# Mutations in a minibinder against a Pseudomonadota DNA-binding protein

Target, a DNA-binding protein from Pseudomonadota: MGDAALSSRKNLRREEASAYLREVYGIRLATATLAKMVTTGGGPRYYKANRSPLYPTDELDAWAQRHLGPLRSSSAECAIRG

Starting binder: MSFAEWLFSQADKLEHKRLMRKAVEEGIKKFGSAEAFREYLREEAKKIKDSNKAAIIARALLIAEKIAN

Here is the predicted structure of the unmutated complex.
């Protein structure tokens, strides 16, 4: 039984995903903001289950890395790439 | 064995909601308050690179927050 299989099965409800991003990555993303992102886009990828999104931890990790962006040493390094 | 290591060893059982809540209540008792236990869990989360273990801590933090409210 492989650890990768267990990792791929870890899916978090919206509240849990918000807590995960906050505690693991220091990213403060409220539950309400996650809910809005389902409509507006730009949020972590998810499975639609029942009437609620389920967020795989792998997708939360990927989203968090993109959200953090590159390391910077000043605000003047603001990227023009959107 | 640390409390966090004990949580991780219970991973299969902690998928059950009642068992996770009980484990959190034991942590709150051990550390004296929900606030103290949550602070302990936050410090442990900074050390964890395993996504499954991090998810266990995140779930425990959420439950501890709900108990405090």
């Amino acid at each position: 039984m492989g650890d990768a299989a267990l990792s791929s099965r870890k899916n978090l409800r919206r509240e849990e995903a918000s807590a995960y991003l906050r505690e693991v990555y220091g990213i403060r993303l409220a539950t309400a903001t996650l809910a809005k992102m389902v409509t507006t886009g730009g949020g972590p990828r998810y499975y639609k289950a029942n009437r609620s999104p389920l967020y795989p931890t792998d997708e939360l990790d990927a989203w968090a890395q993109r959200h953090l962006g590159p390391l910077r040493s000043s605000s003047a390094e603001c990227a023009i790439r959107g | 064995m640390s409390f966090a290591e004990w949580l991780f060893s219970q991973a299969d059982k902690l998928e059950h909601k009642r068992l996770m809540r009980k484990a959190v209540e034991e942590g709150i008792k051990k550390f004296g308050s929900a606030e103290a236990f949550r602070e302990y869990l936050r410090e442990e989360a900074k050390k964890i690179k395993d996504s499954n273990k991090a998810a266990i801590i995140a779930r425990a933090l959420l439950i501890a927050e709900k108990i405090a409210n």

All structures and binding effects described here were computed rather than measured.

## Binder helices 2 and 4

The first variant changed the binder from L to S at position 62 and E to V at position 65, both in helix 4. The starting design had no reliable placement on the target, so neither residue had assignable contacts. Against that design, predicted binding was judged worse. The variant also lacked a reliable placement, leaving the loss unexplained.

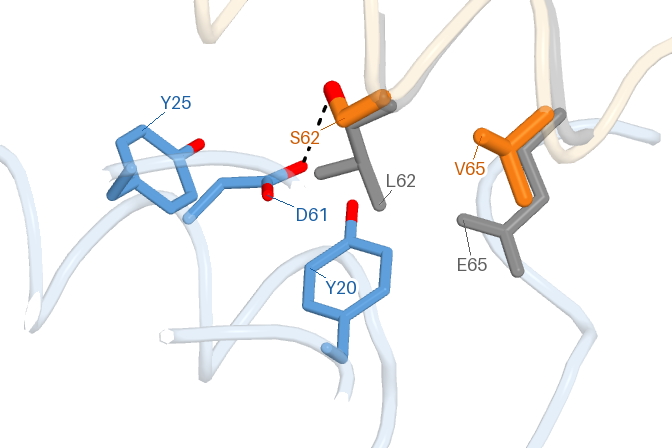
L to S at 62 and E to V at 65 near target Y20, Y25 and D61, with the old binder overlaid on the new pose (old side chains gray, new orange, target blue). These views use one predicted model apiece and draw its polar contacts as dashes; the text follows the consensus of the predictions, so the two can differ.

The next variant, also made from the unplaced start, carried K to E at position 17 (helix 2) and L to I at position 61 (helix 4). It far outperformed the start in predicted binding and became the incumbent. The binder now docked in a defined way, with E17 forming a salt bridge to target R13 and I61 resting against target E23. Replacing a positive charge near an arginine may have turned repulsion into attraction, although neither mutation was tested alone.

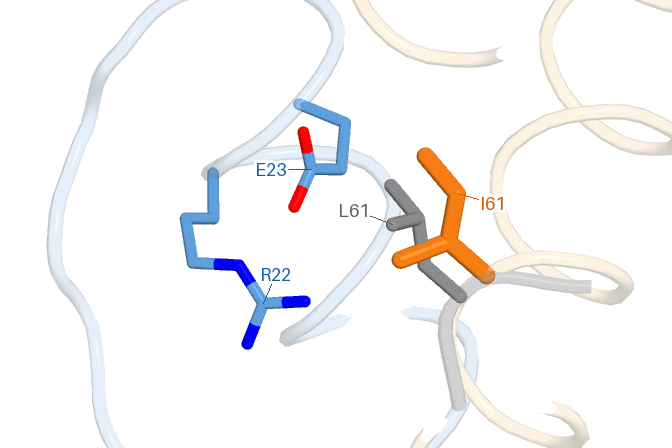
L to I at 61, beside target R22 and E23.

## The surface facing target K10, Y20 and E23

One variant combined L to A at position 7, A to L at 11, R to H at 42 and L to F at 62. In helix 1, L7 had no persistent contact and A11 grazed target K10. R42, in helix 3, formed a salt bridge with target E23, and L62 lay against target E15 and E16. The set was predicted to reduce affinity sharply. Defined docking was lost, perhaps because histidine could not sustain the bridge or the larger residues crowded the interface.

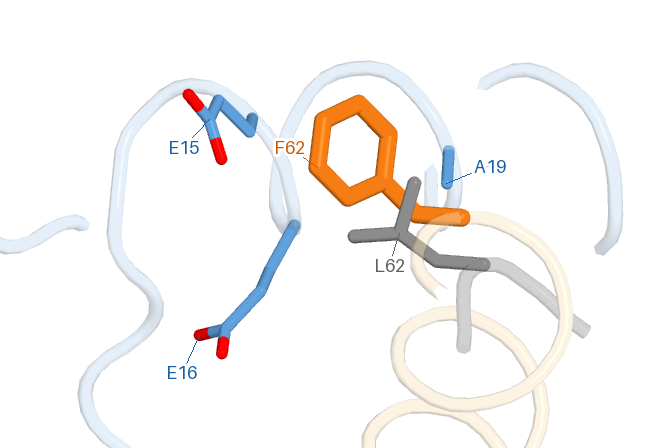
L to F at 62, with target E15, E16 and A19.

Another carried E to H at position 5, N to R at 52 and A to S at 55. E5 had no lasting target partner. In helix 4, N52 hydrogen-bonded to the backbone of target S8 and touched K10, while A55 sat against target K10, L12 and Y20. Modelled binding was judged far worse than the incumbent's, with no reliable placement. Arginine may have fitted the target loop poorly, or serine may have been too polar for its site.

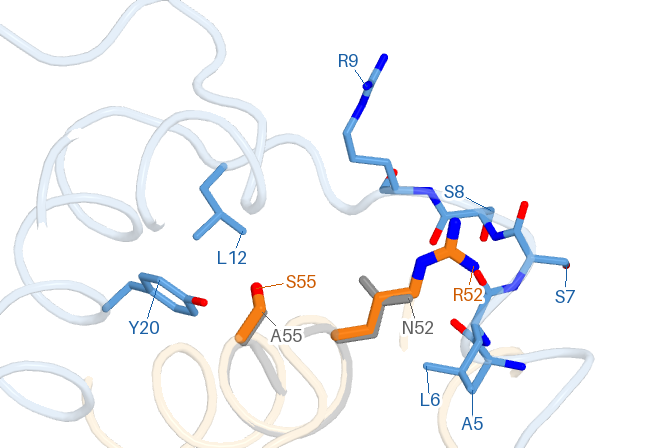
N to R at 52 and A to S at 55, overlaid on the earlier pose near target S8, R9, L12 and Y20.

Mutating R to G at position 42 and A to F at 55 replaced both the bridge to target E23 and the small residue against target K10, L12 and Y20. This binder greatly underperformed the incumbent in the prediction and found no settled position. Glycine cannot form the bridge, and a phenyl ring probably needed more room than was available.

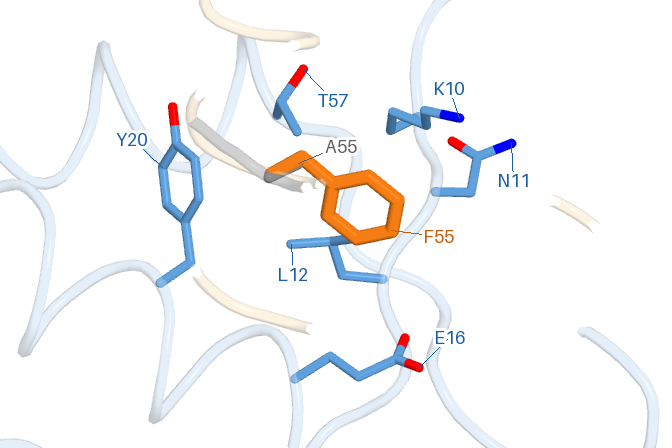
A to F at 55, overlaid on the earlier pose near target K10, L12 and Y20.

A reversion of E to K at position 17, the partner of target R13, was paired with A to V at 54, which had brushed target Y20 and V24. The pair was computed to be strongly affinity-reducing, and docking became uncertain. Renewed repulsion from R13 and crowding by valine were both plausible causes.

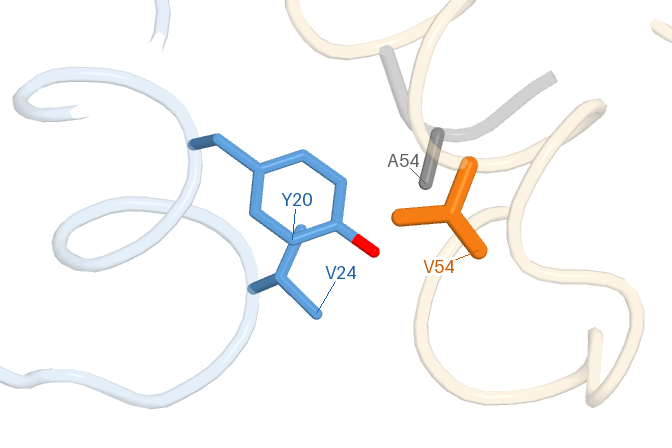
A to V at 54, with target Y20 and V24.

The lightly contacting A54 was mutated again, with A to T at position 54 accompanying E to D at the noncontacting position 5. Against the incumbent, predicted binding was judged far worse, and no dependable pose emerged. Because the mutation at 5 was conservative, the result suggested little room for a larger residue at 54.

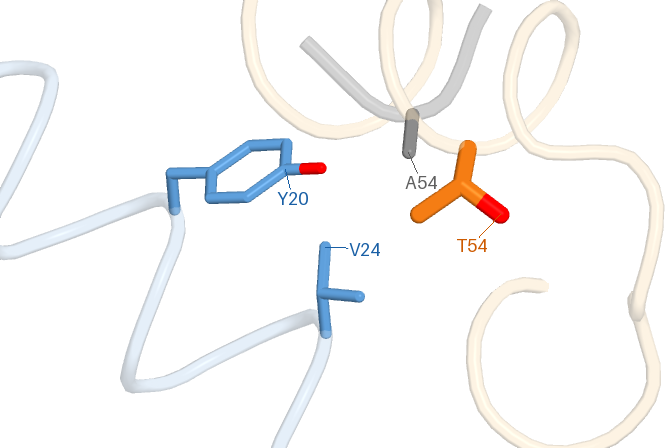
A to T at 54, overlaid on the earlier pose beside target Y20 and V24.

Next came R to K at position 42, I to L at 61 and K to R at 66. R42 and I61 had contacted target E23, and K66 had formed a salt bridge with target E15. The binder fell far short of the incumbent in predicted binding and lost its defined placement. All charges were preserved, so side-chain shape or reach probably mattered.

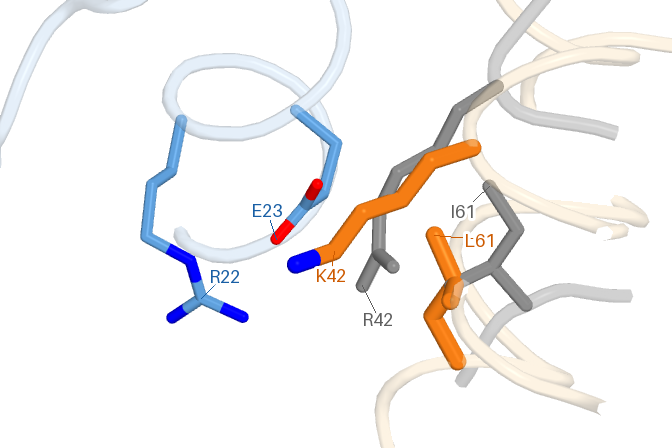
R to K at 42 and I to L at 61, with target R22 and E23.

## The target loop and adjoining helix

A further variant carried A to G at position 11, A to L at 45, N to D at 52 and A to V at 58. A11 had grazed target K10, A45 in helix 3 had no stable contact, N52 met target S8 and K10, and A58 touched target Y20. The combination was predicted to enhance affinity and became the incumbent.

G11 made no lasting contact, but L45 reached target E23 and V24, and V58 covered target A19, Y20 and E23. D52 hydrogen-bonded to target T57 and the backbone of R9 and K10. Fuller nonpolar packing and a carboxylate suited to backbone NH groups may both have contributed.

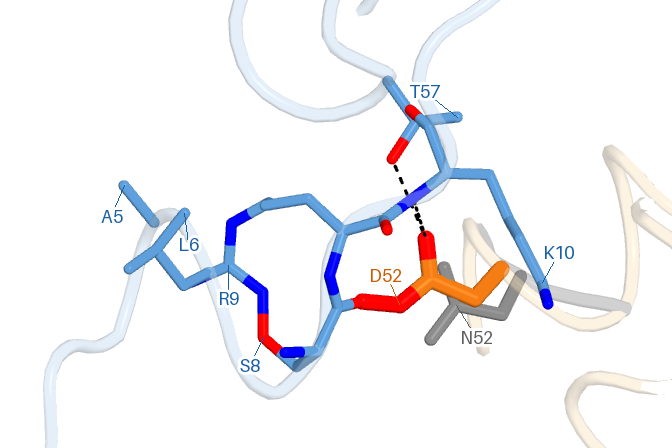
N to D at 52, with target S8, R9, K10 and T57.

That design then received E to N at position 17, S to I at 51, R to H at 59 and I to Y at 61. E17 had paired with target R13, S51 had hydrogen-bonded to target D61, and I61 had touched target E23. R59 had bridged to target E16 and bonded to the N11 backbone. Computed binding was judged far worse than the incumbent's. Docking was unresolved, plausibly because several polar links were disrupted together.

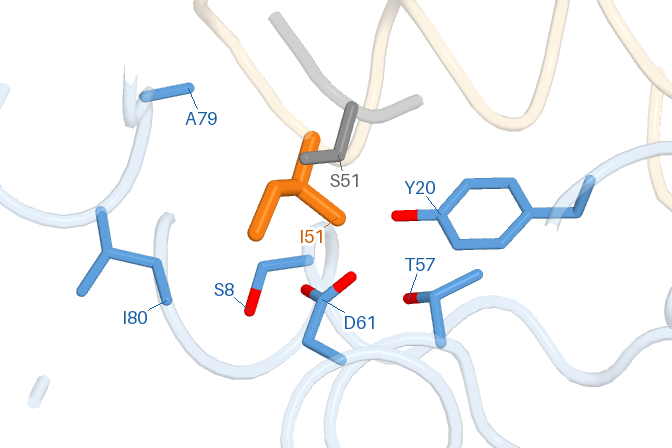
S to I at 51, with target Y20, T57 and D61.

The mutations L to M at position 45, I to V at 61 and E to M at 65 altered two residues lying against target E23 and a salt bridge from E65 to target R22. This binder was predicted to underperform the incumbent by a wide margin and could not be placed reliably. Loss of the charge pair or looser packing could have been responsible.

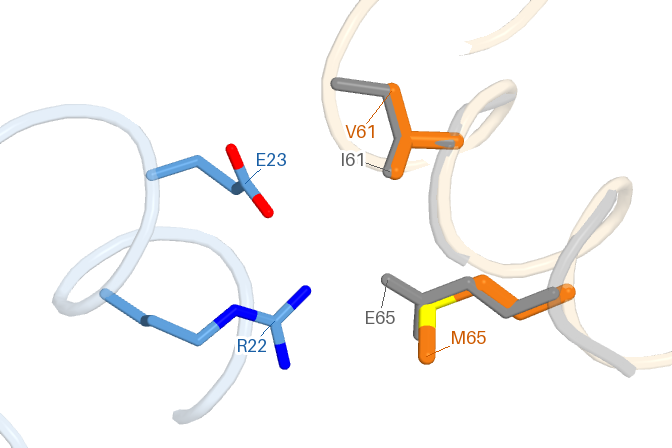
E to M at 65 and I to V at 61, overlaid on the earlier pose near target R22 and E23.

## The periphery in binder helices 1 and 3

The mutations F to M at position 8, E to R at 39 and E to R at 43 involved residues with no persistent target contact. Together they were predicted to enhance affinity and were carried forward. The new residues made no stable contacts either. Elsewhere, V58 lost its contact with target E23, and binder E65 no longer sat near that like charge. The contacts did not clearly explain the gain, although a more positive helix 3 may have suited the target's acidic helix at longer range.

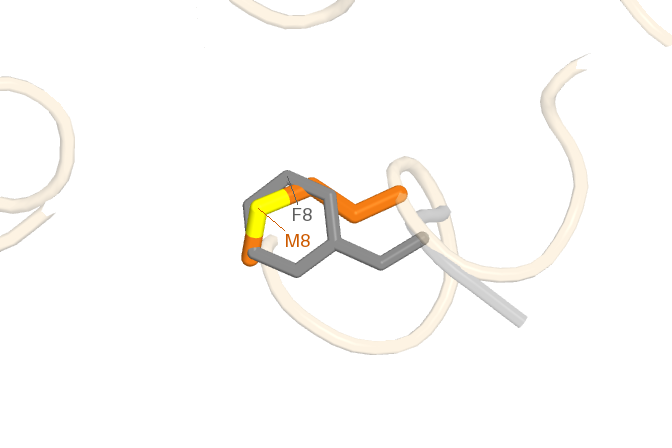
F to M at 8, with no target residue near enough to draw.

## Contacts from target S8 to V24

The new incumbent received E to I at position 17, L to A at 45, A to V at 55 and L to K at 62. E17 by then only grazed target R13. L45 lay against target E23 and V24, A55 against target K10, L12 and Y20, and L62 against target E15, E16 and A19. Predicted binding was judged far worse, with no settled pose. Disturbed packing was a likely cause, and lysine's charge beside the glutamates evidently did not compensate.

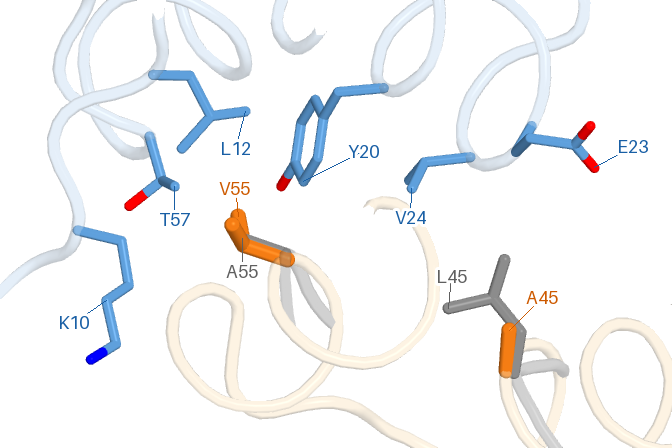
A to V at 55 and L to A at 45, overlaid on the earlier pose near target L12, Y20, E23 and V24.

Mutating R to Y at position 42 and D to S at 52 replaced the salt-bridge partner of target E23 and the residue bonded to target R9, K10 and T57. The binder greatly underperformed the incumbent in modelled binding, though it stayed docked. Y42 touched E23 without a bridge, and S52 bonded to the backbone of target S8 and R9. Binder S51 switched from target D61 to T57. Neutral contacts seemed poor substitutes for the charged ones.

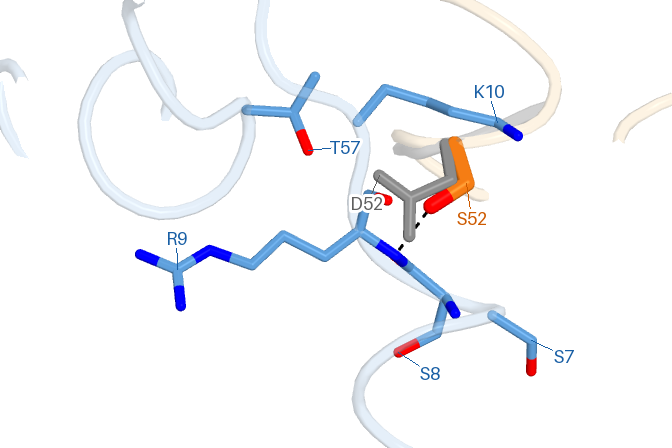
D to S at 52, with target S8, R9, K10 and T57.

Another variant combined R to Q at position 42, L to I at 45, A to M at 55 and V to M at 58. The first two residues had contacted target E23, and the latter two had packed around target Y20. The set was predicted to be strongly affinity-reducing.

Q42 exchanged the salt bridge for a hydrogen bond, and I45 kept leucine's partners. M55 met target R9 and L12 but left K10 and Y20, while M58 additionally reached target L12 and E16. Binder E15 shifted its salt bridge from target K10 to R9, D52 lost its bond to the K10 backbone, and binder E65 again approached target E23. The methionines may have displaced the binder from the loop.

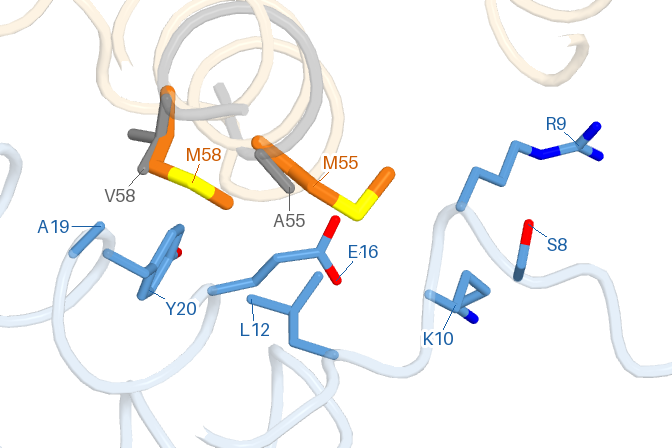
A to M at 55 and V to M at 58, with target R9, L12, E16 and Y20.

The next mutations were D to I at position 12, V to L at 58, I to N at 61 and K to H at 66. D12 and K66 had formed salt bridges with target K10 and E15, respectively. V58 had touched target A19 and Y20, and I61 target E23. Against the incumbent, computed binding was judged far worse. Docking became indeterminate, possibly because charge pairs at both ends of the interface were removed.

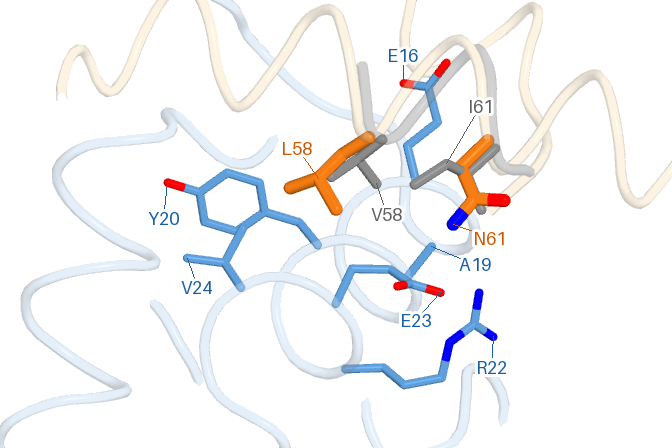
V to L at 58 and I to N at 61, overlaid on the earlier pose near target A19, Y20 and E23.

The mutation E to H at position 15 was paired with A to E at 54. Binder E15, in helix 1, had bridged to target K10, and A54 had brushed target Y20 and V24. This binder was predicted to perform far below the incumbent. H15 made no lasting contact, and binder I56 lost touch with K10. E54 hydrogen-bonded to Y20 and packed against V24 but lay near target D61. That repulsion and the lost bridge probably outweighed the new bond.

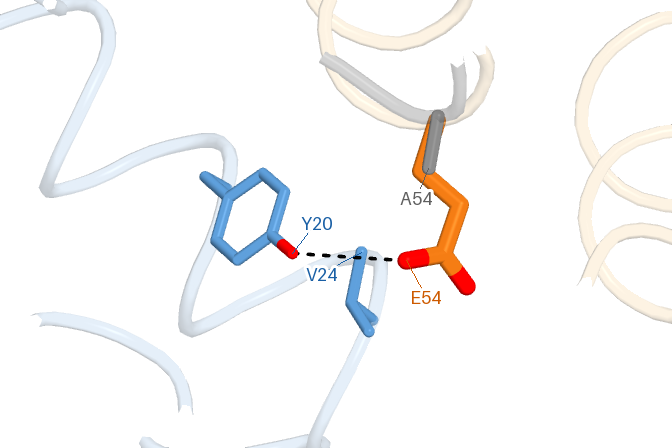
A to E at 54, with target Y20 and V24.

## The whole interface

The best design carried M8, G11, E17, R39, R43, L45, D52, V58 and I61. It had a confidently modelled interface and was predicted to bind far better than the start.

Final binder: MSFAEWLMSQGDKLEHERLMRKAVEEGIKKFGSAEAFRRYLRRELKKIKDSDKAAIIVRAILIAEKIAN

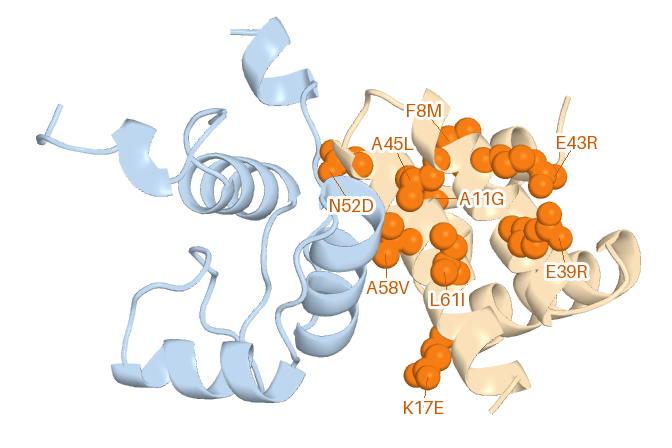
The final complex, with the target pale blue, the binder pale orange and side chains that differ from the start as orange spheres.

The predictions favored an interface carried by binder helix 4, although mutations always came in groups, so individual preferences remained inferences. Its nonpolar center needed a close fit: small A54 and A55 near target Y20, with aliphatic V58, I61, L62 and helix 3's L45 along the target helix. Beside this center, short polar residues were favored, with D52 bonding to the target loop backbone and T57, and S51 to target Y20 and D61.

Complementary charges surrounded these contacts. Binder D12 and E15 paired with target K10, and binder E65 with target R22. Binder R42, R59 and K66 paired with target E23, E16 and E15, respectively. The predictions disfavored variants that removed these pairs, enlarged positions 54 or 55, went beyond valine at 58, or replaced R42, L45 or I61, even with similar residues.